# Design review: a minibinder for a Bacillaceae DUF5348 protein

Target, a DUF5348 domain-containing protein from Bacillaceae (possibly one domain of it): MGKLTINEATEEMQKLNNEIKRLLKSFGGYEGEQLAYNPDNLDDDFIRSQYLSILYKLNDIQRRIEYLSMPVTEQGIIKHNSLGRYELPSGFYFTSGSVCEILKEDHDDKYWVYTSIEHNGEDYYATALGKNVSIDGKTVRIRYKYA

Starting binder, 67 residues: NKALIAEIGDLKDQIHRTYKYIKALLNGEVGGMTEKERRKEVDILIEVAKALKVRLQEVIDEYKANQ

The site spans helices, strands and loops of the target. The binder's first helix runs from target Leu83 and Tyr93, past Arg85, Ser96, Gly97 and Glu118, to a helical surface around Tyr56. Its second helix faces a charged region that includes target Glu31, Glu33, Asp45 and Arg48.

All structures and binding effects here are predicted by computation, and none is an experimental result. Each trial is built on and compared with the reference, the best design so far, which at first is the starting binder.

## Trial 1: D10N

With D10N, the binder is predicted to bind about as well as before. Its Asp10, in the first helix, forms a salt bridge with target Arg85. Asparagine has nearly the same shape without the charge, and it hydrogen-bonds to the same arginine. A neutral polar partner seems sufficient here, perhaps because binder Asp13 also pairs with Arg85. The reference keeps Asp10.

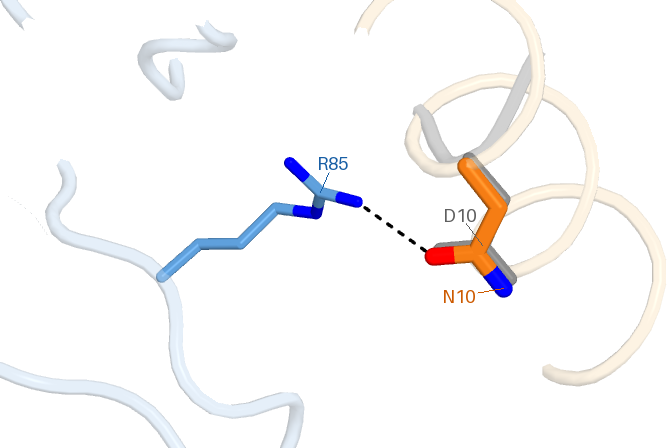
D10N beside target Arg85, with the old side chain in gray, the new one in orange and the target in blue. These views use one predicted model apiece and draw its polar contacts as dashes; the discussion ignores those that don't recur across predictions.

## Trial 2: R17Y

R17Y gives a design that is predicted to bind better. Arg17, in the binder's first helix, has no consistent partner on the target. Tyrosine lies against target Ser96 and hydrogen-bonds to it, to Glu118 and to the backbone of His119. The gain probably comes from replacing a flexible, unengaged side chain with a rigid ring whose hydroxyl suits this polar surface. This design becomes the reference.

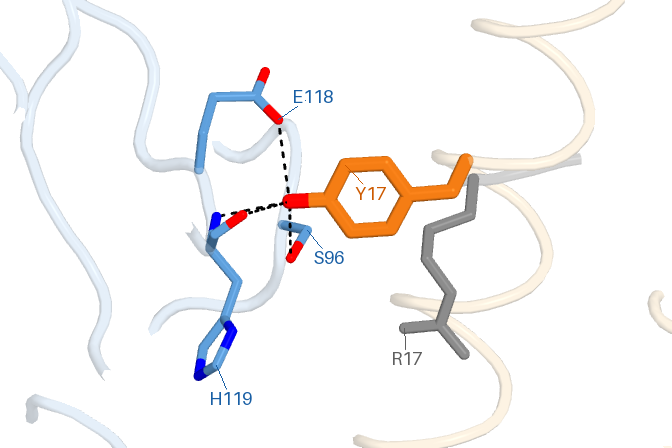
R17Y with target Ser96, Glu118 and His119.

## Trial 3: K23Y

K23Y leaves predicted binding about level. Lys23, late in the binder's first helix, rests on target Tyr56 and forms a salt bridge with Asp60. Tyrosine gives up that bridge, touches target Tyr30, Leu52, Ser53 and Tyr56, and hydrogen-bonds to the Tyr30 backbone.

Binder Leu26 gains contact with target Ser49, but binder Tyr19, Ile22 and Leu26 all lose touch with Tyr56. The new ring appears to take over packing that its neighbours already supply, which would explain the even trade. Lys23 stays.

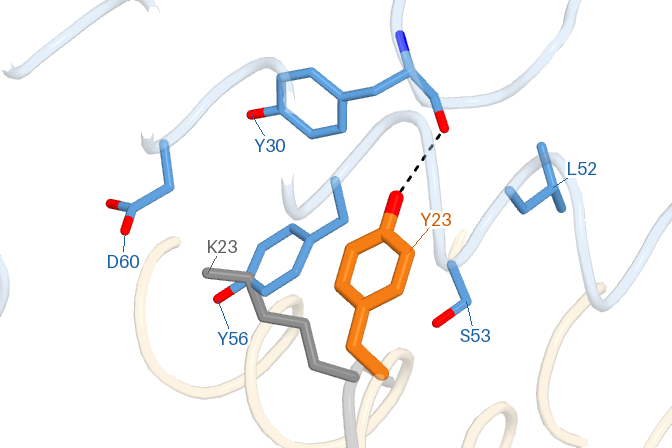
K23Y among target Tyr30, Leu52, Ser53, Tyr56 and Asp60.

## Trial 4: I8P

The I8P variant is predicted to bind worse. Position 8, in the binder's first helix, only grazes target Tyr93 with either side chain. The losses lie closer to the N-terminus: binder Lys2 lets go of target Ser82 and Leu83, and binder Ile5 leaves Tyr93, although Leu26 again picks up target Ser49.

Proline lacks the backbone NH needed for helical hydrogen bonding, so it plausibly distorts the helix and displaces its first turns. The reference is unchanged.

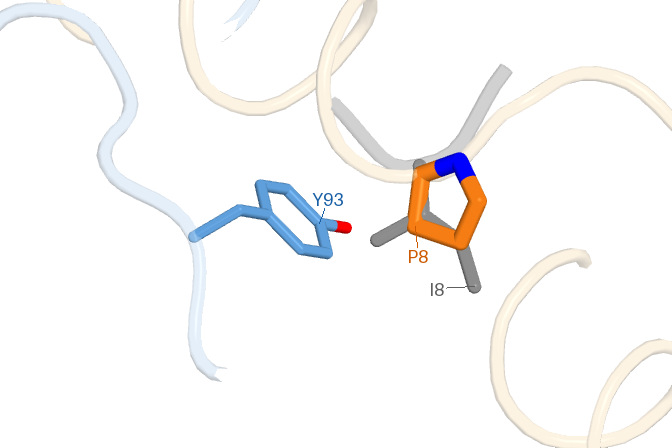
I8P near target Tyr93.

## Trial 5: I8W and I46L

Together, I8W and I46L are predicted to bind worse than the reference. Despite its size, binder Trp8 makes no more than glancing contact with target Tyr93. In the second helix, Leu46 sits against target Glu31 just as isoleucine does. Binder Lys2 again loses target Ser82 and Leu83.

Both variants at position 8 thus loosen the N-terminal end, suggesting that isoleucine helps hold it in place. Neither change in this pair is tested alone, however, so the loss cannot be assigned to one. Both are dropped.

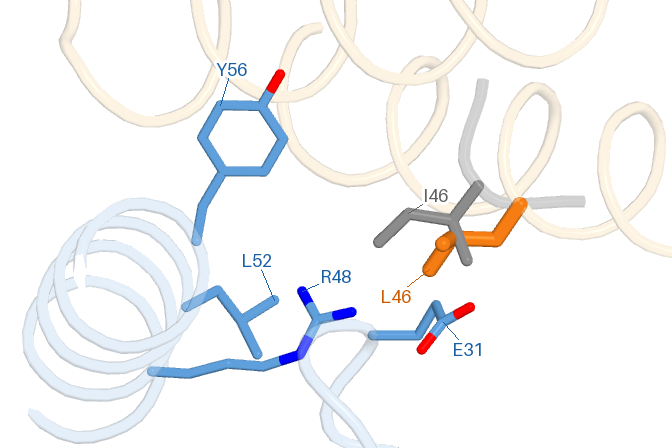
I46L with target Glu31, Arg48, Leu52 and Tyr56.

## Trial 6: R39Y

Predicted binding is essentially unchanged by R39Y. Arg39, in the binder's second helix, leans on target Asp45, forms a salt bridge with it and hydrogen-bonds to its backbone. Tyrosine loses these polar bonds but lies against both Asp45 and Ser49, and binder Leu26 also reaches Ser49. The added packing may offset the lost charge pair. Arg39 remains in the reference.

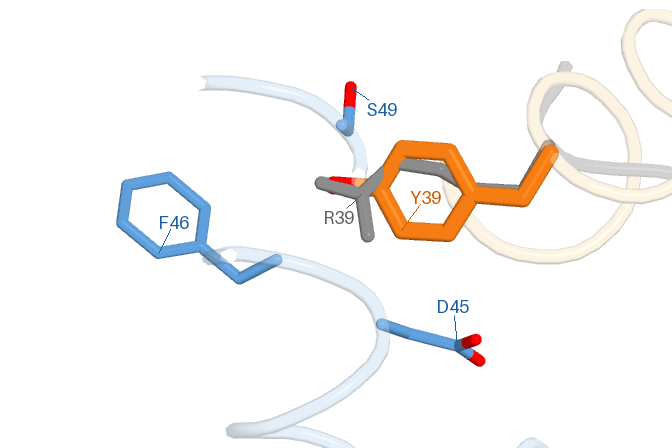
R39Y with target Asp45, Phe46 and Ser49.

## Trial 7: H16S

The binder is predicted to bind better with H16S. His16, midway along the first helix, covers target Ser96, Gly97 and Glu118 and hydrogen-bonds to Glu118. The much smaller serine stays against Ser96 and bonds directly to the backbone of Ser96 and Gly97.

The surrounding contacts shift as well. Binder Asp13 now touches target Tyr124, and binder Tyr19 gains hydrogen bonds to target Asn59 and the Tyr56 backbone. In exchange, binder Tyr17 loses its bonds to Glu118 and His119, and Lys2 its bond to Ser82. A likely reading is that a short hydroxyl side chain fits the exposed backbone here and lets the helix settle more favorably. The reference now carries Ser16 and Tyr17.

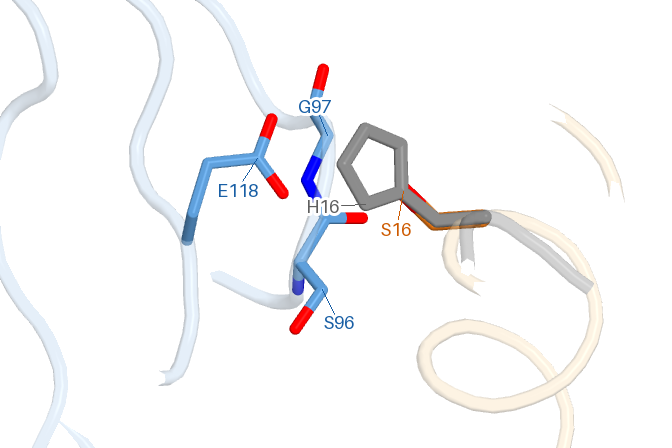
H16S with target Ser96, Gly97 and Glu118.

## Trial 8: D10N

Made on the new reference, D10N again has no clear effect on predicted binding. The salt bridge from binder position 10 to target Arg85 becomes a hydrogen bond, and a distant bridge between binder Lys36 and target Asp45 disappears. The same result in both backgrounds supports the idea that this position can do without its charge. Asp10 is retained.

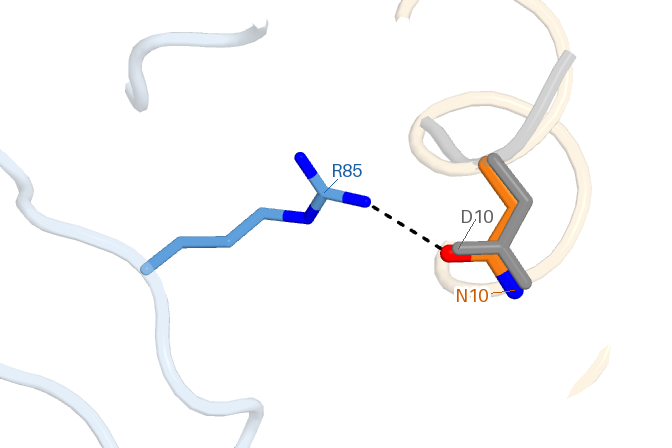
D10N and target Arg85.

## Trial 9: K36R and A49K

Combining K36R and A49K yields a design predicted to bind better. Both positions lie in the binder's second helix. Arg36 keeps the salt bridge that lysine makes with target Asp45. Ala49 hardly reaches target Glu31, whereas the long, positive Lys49 forms a salt bridge with it and hydrogen-bonds to Tyr30. Binder Lys53 loses its own bridge to Glu31.

Lys49 shows the more visible change in contacts, but arginine's broad guanidinium group could also hold Asp45 more steadily. The improvement belongs to the pair, and both changes enter the reference.

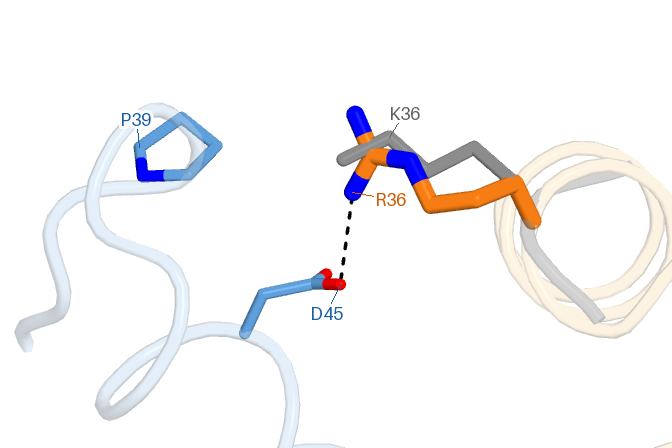
K36R with target Pro39 and Asp45.

## Trial 10: K20H

With K20H, the design is predicted to bind worse. Lys20, in the binder's first helix, lies along target Glu118 and forms a salt bridge with it. Histidine keeps the contact but offers only a hydrogen bond. Binder Ser16 gains a bond to Glu118 while losing the one to the Ser96 backbone, and binder Gly9 loses its backbone bond to target Arg85.

Shorter and mostly neutral, histidine is probably a poorer partner for the glutamate, and the effect seems to spread along the helix. Lys20 is kept.

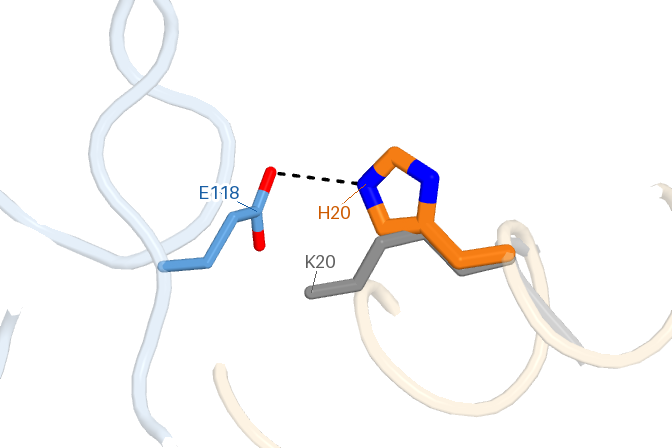
K20H beside target Glu118.

## Trial 11: Y19V

Y19V is predicted to bind worse than the reference. From the first helix, binder Tyr19 touches target Tyr30, Tyr56 and Asp60, and hydrogen-bonds to Asn59, Asp60 and the Tyr56 backbone. Valine retains only contact with Tyr56. Binder Lys53 also loses a hydrogen bond to Tyr30, though Lys49 gains packing against target Glu31.

This spot appears to need both the reach of the ring and the hydroxyl at its tip, and valine supplies neither. The change is set aside.

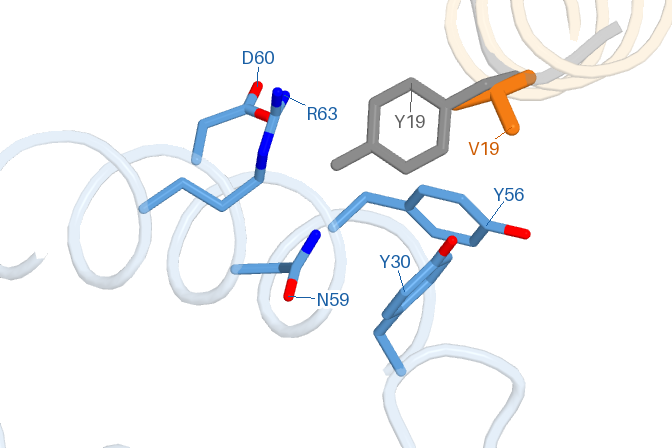
Y19V among target Tyr30, Tyr56, Asn59, Asp60 and Arg63.

## Trial 12: G9I

Introducing G9I makes the predicted binding worse. Gly9, in the binder's first helix, accepts a backbone hydrogen bond from target Arg85. Isoleucine presses its side chain against the arginine instead. Binder Asp10 and Asp13 both lose their salt bridges to Arg85, and Asp13 loses its bond to the Ser96 backbone.

New contacts, from binder Asp13 to target His119 and from binder Ser16 to target Glu118, evidently do not compensate. Glycine seems valuable for the room it leaves Arg85, and the reference keeps it.

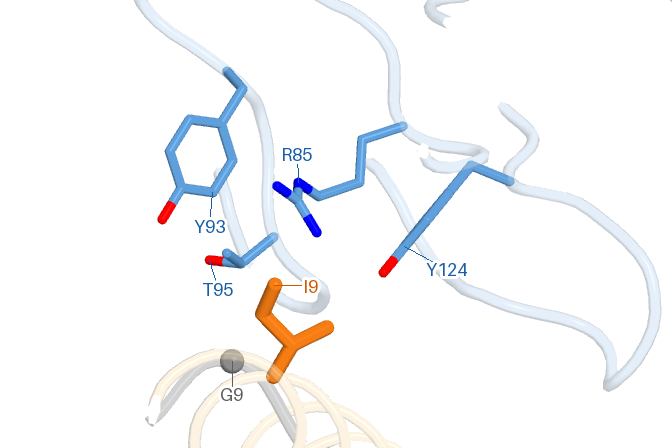
G9I with target Arg85, Tyr93, Thr95 and Tyr124.

## Trial 13: D13Y

The D13Y design is predicted to bind far worse. Binder Asp13 ties together several parts of the site: it forms a salt bridge with target Arg85, nestles against Ser96 and Tyr124, and hydrogen-bonds to both and to the Ser96 backbone. Tyrosine replaces all this with contact to target His119.

Binder Gly9 and Asp10 also lose Arg85, and binder Ser16 trades the Ser96 backbone for Glu118. A compact carboxylate suits this cluster of hydrogen-bond donors, while a bulky neutral ring probably neither fits nor satisfies them. Asp13 stays.

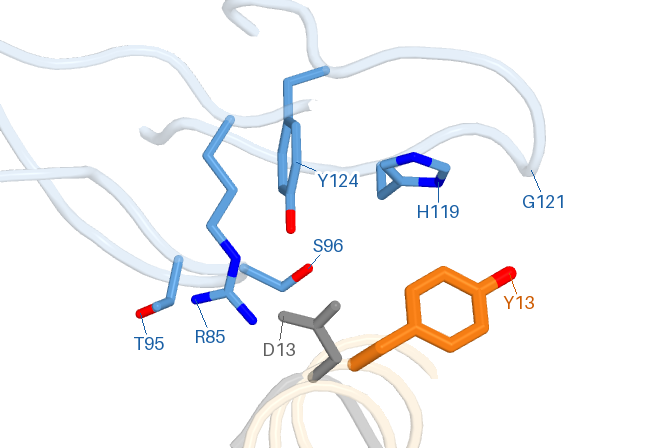
D13Y with target Arg85, Thr95, Ser96, His119, Gly121 and Tyr124.

## Trial 14: A6S and G9S

A6S with G9S is predicted to bind worse. Early in the binder's first helix, Ala6 rests against target Leu83, a contact the more polar serine does not maintain. Ser9 hydrogen-bonds to target Arg85, yet binder Asp10 and Asp13 lose their salt bridges to it. Binder Ser16 again swaps the Ser96 backbone for Glu118.

The resemblance to G9I suggests that even a small side chain at position 9 disturbs Arg85, although the lost Leu83 contact may also contribute. Neither change is carried forward.

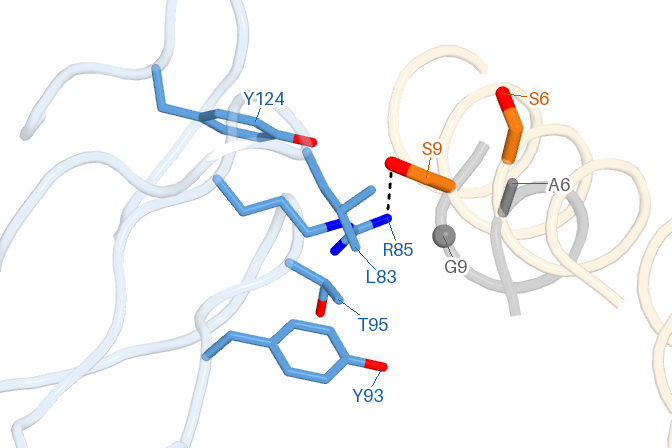
G9S and A6S with target Leu83, Arg85, Tyr93, Thr95 and Tyr124.

## Trial 15: Y17N

Y17N makes little difference to predicted binding. In this reference, binder Tyr17 lies against target Ser96 and hydrogen-bonds to it, while asparagine only brushes that residue. Tyrosine's earlier advantage may have rested on its bonds to Glu118 and His119, which disappear with H16S. The value of position 17 therefore seems to depend on its neighbour. The reference keeps Tyr17.

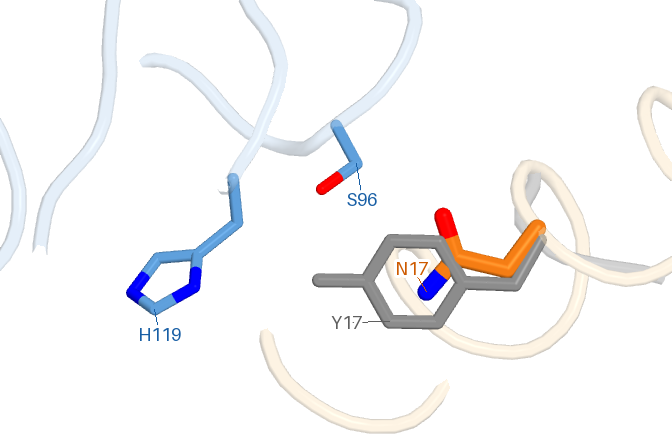
Y17N near target Ser96 and His119.

## Trial 16: S16Q and Y19I

Paired, S16Q and Y19I are predicted to bind far worse. Binder Gln16 behaves like the original histidine, covering target Ser96, Gly97 and Glu118 and bonding to Glu118, without serine's bonds to the target backbone. Binder Ile19, like valine, keeps only Tyr56 and loses the hydrogen bonds that tyrosine makes.

Binder Gly9 and Asp13 lose their links to target Arg85, and binder Lys53 its bond to Tyr30. Binder Ala6 gains a backbone bond to Arg85, and Lys49 gains packing against Glu31. Earlier trials suggest that both changes are costly, but their shares cannot be separated. Both are dropped.

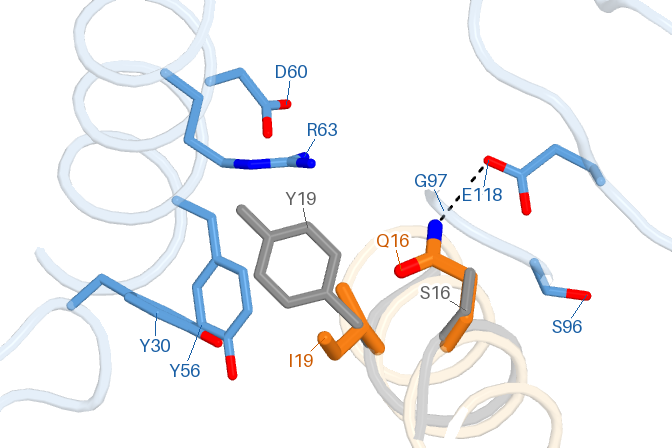
Y19I and S16Q with target Tyr30, Tyr56, Asp60, Arg63, Ser96, Gly97 and Glu118.

## The final design

The best design overall comes from trial 9 and carries H16S, R17Y, K36R and A49K. It is predicted to bind far better than the starting binder, and its interface is modelled with confidence.

Final sequence: NKALIAEIGDLKDQISYTYKYIKALLNGEVGGMTERERRKEVDILIEVKKALKVRLQEVIDEYKANQ

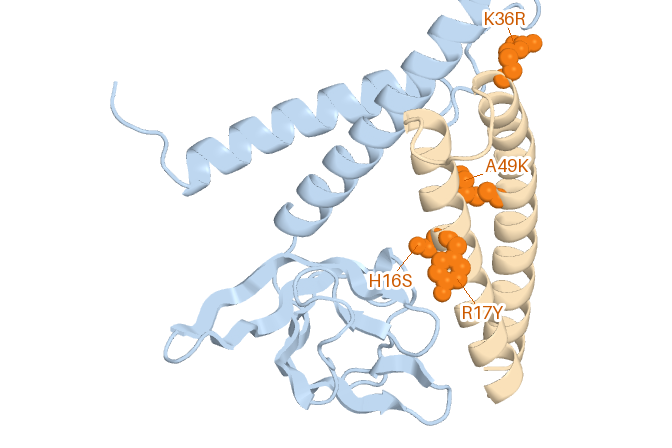
The final complex, with the target in pale blue, the binder in pale orange and the side chains that differ from the start as orange spheres.

## What this target wants

The predictions favor a first helix that fits closely against target Arg85, Ser96 and Gly97. On the binder, that means glycine at 9 to leave room, aspartate at 13 to join the polar network, and a small hydroxyl side chain at 16 to reach the target backbone. Further along, they favor tyrosine at 19 for the surface around target Tyr56, Asn59 and Asp60, and lysine at 20 opposite Glu118.

On the second helix, the predictions favor long, positive side chains facing target Asp45 and Glu31, with binder Arg36 and Lys49 supported as a pair. There is more latitude elsewhere: asparagine is tolerated at 10, and at 17 when Ser16 is present, as is tyrosine at 23 or 39.

The changes to avoid, by these predictions, are proline at 8, added bulk at 9, 13 or 16, a branched aliphatic residue at 19 and histidine at 20. Contacts from binder Gly9, Asp10 and Asp13 to target Arg85 deserve particular attention, since several designs predicted to bind worse lose some of them, even when the change lies turns away.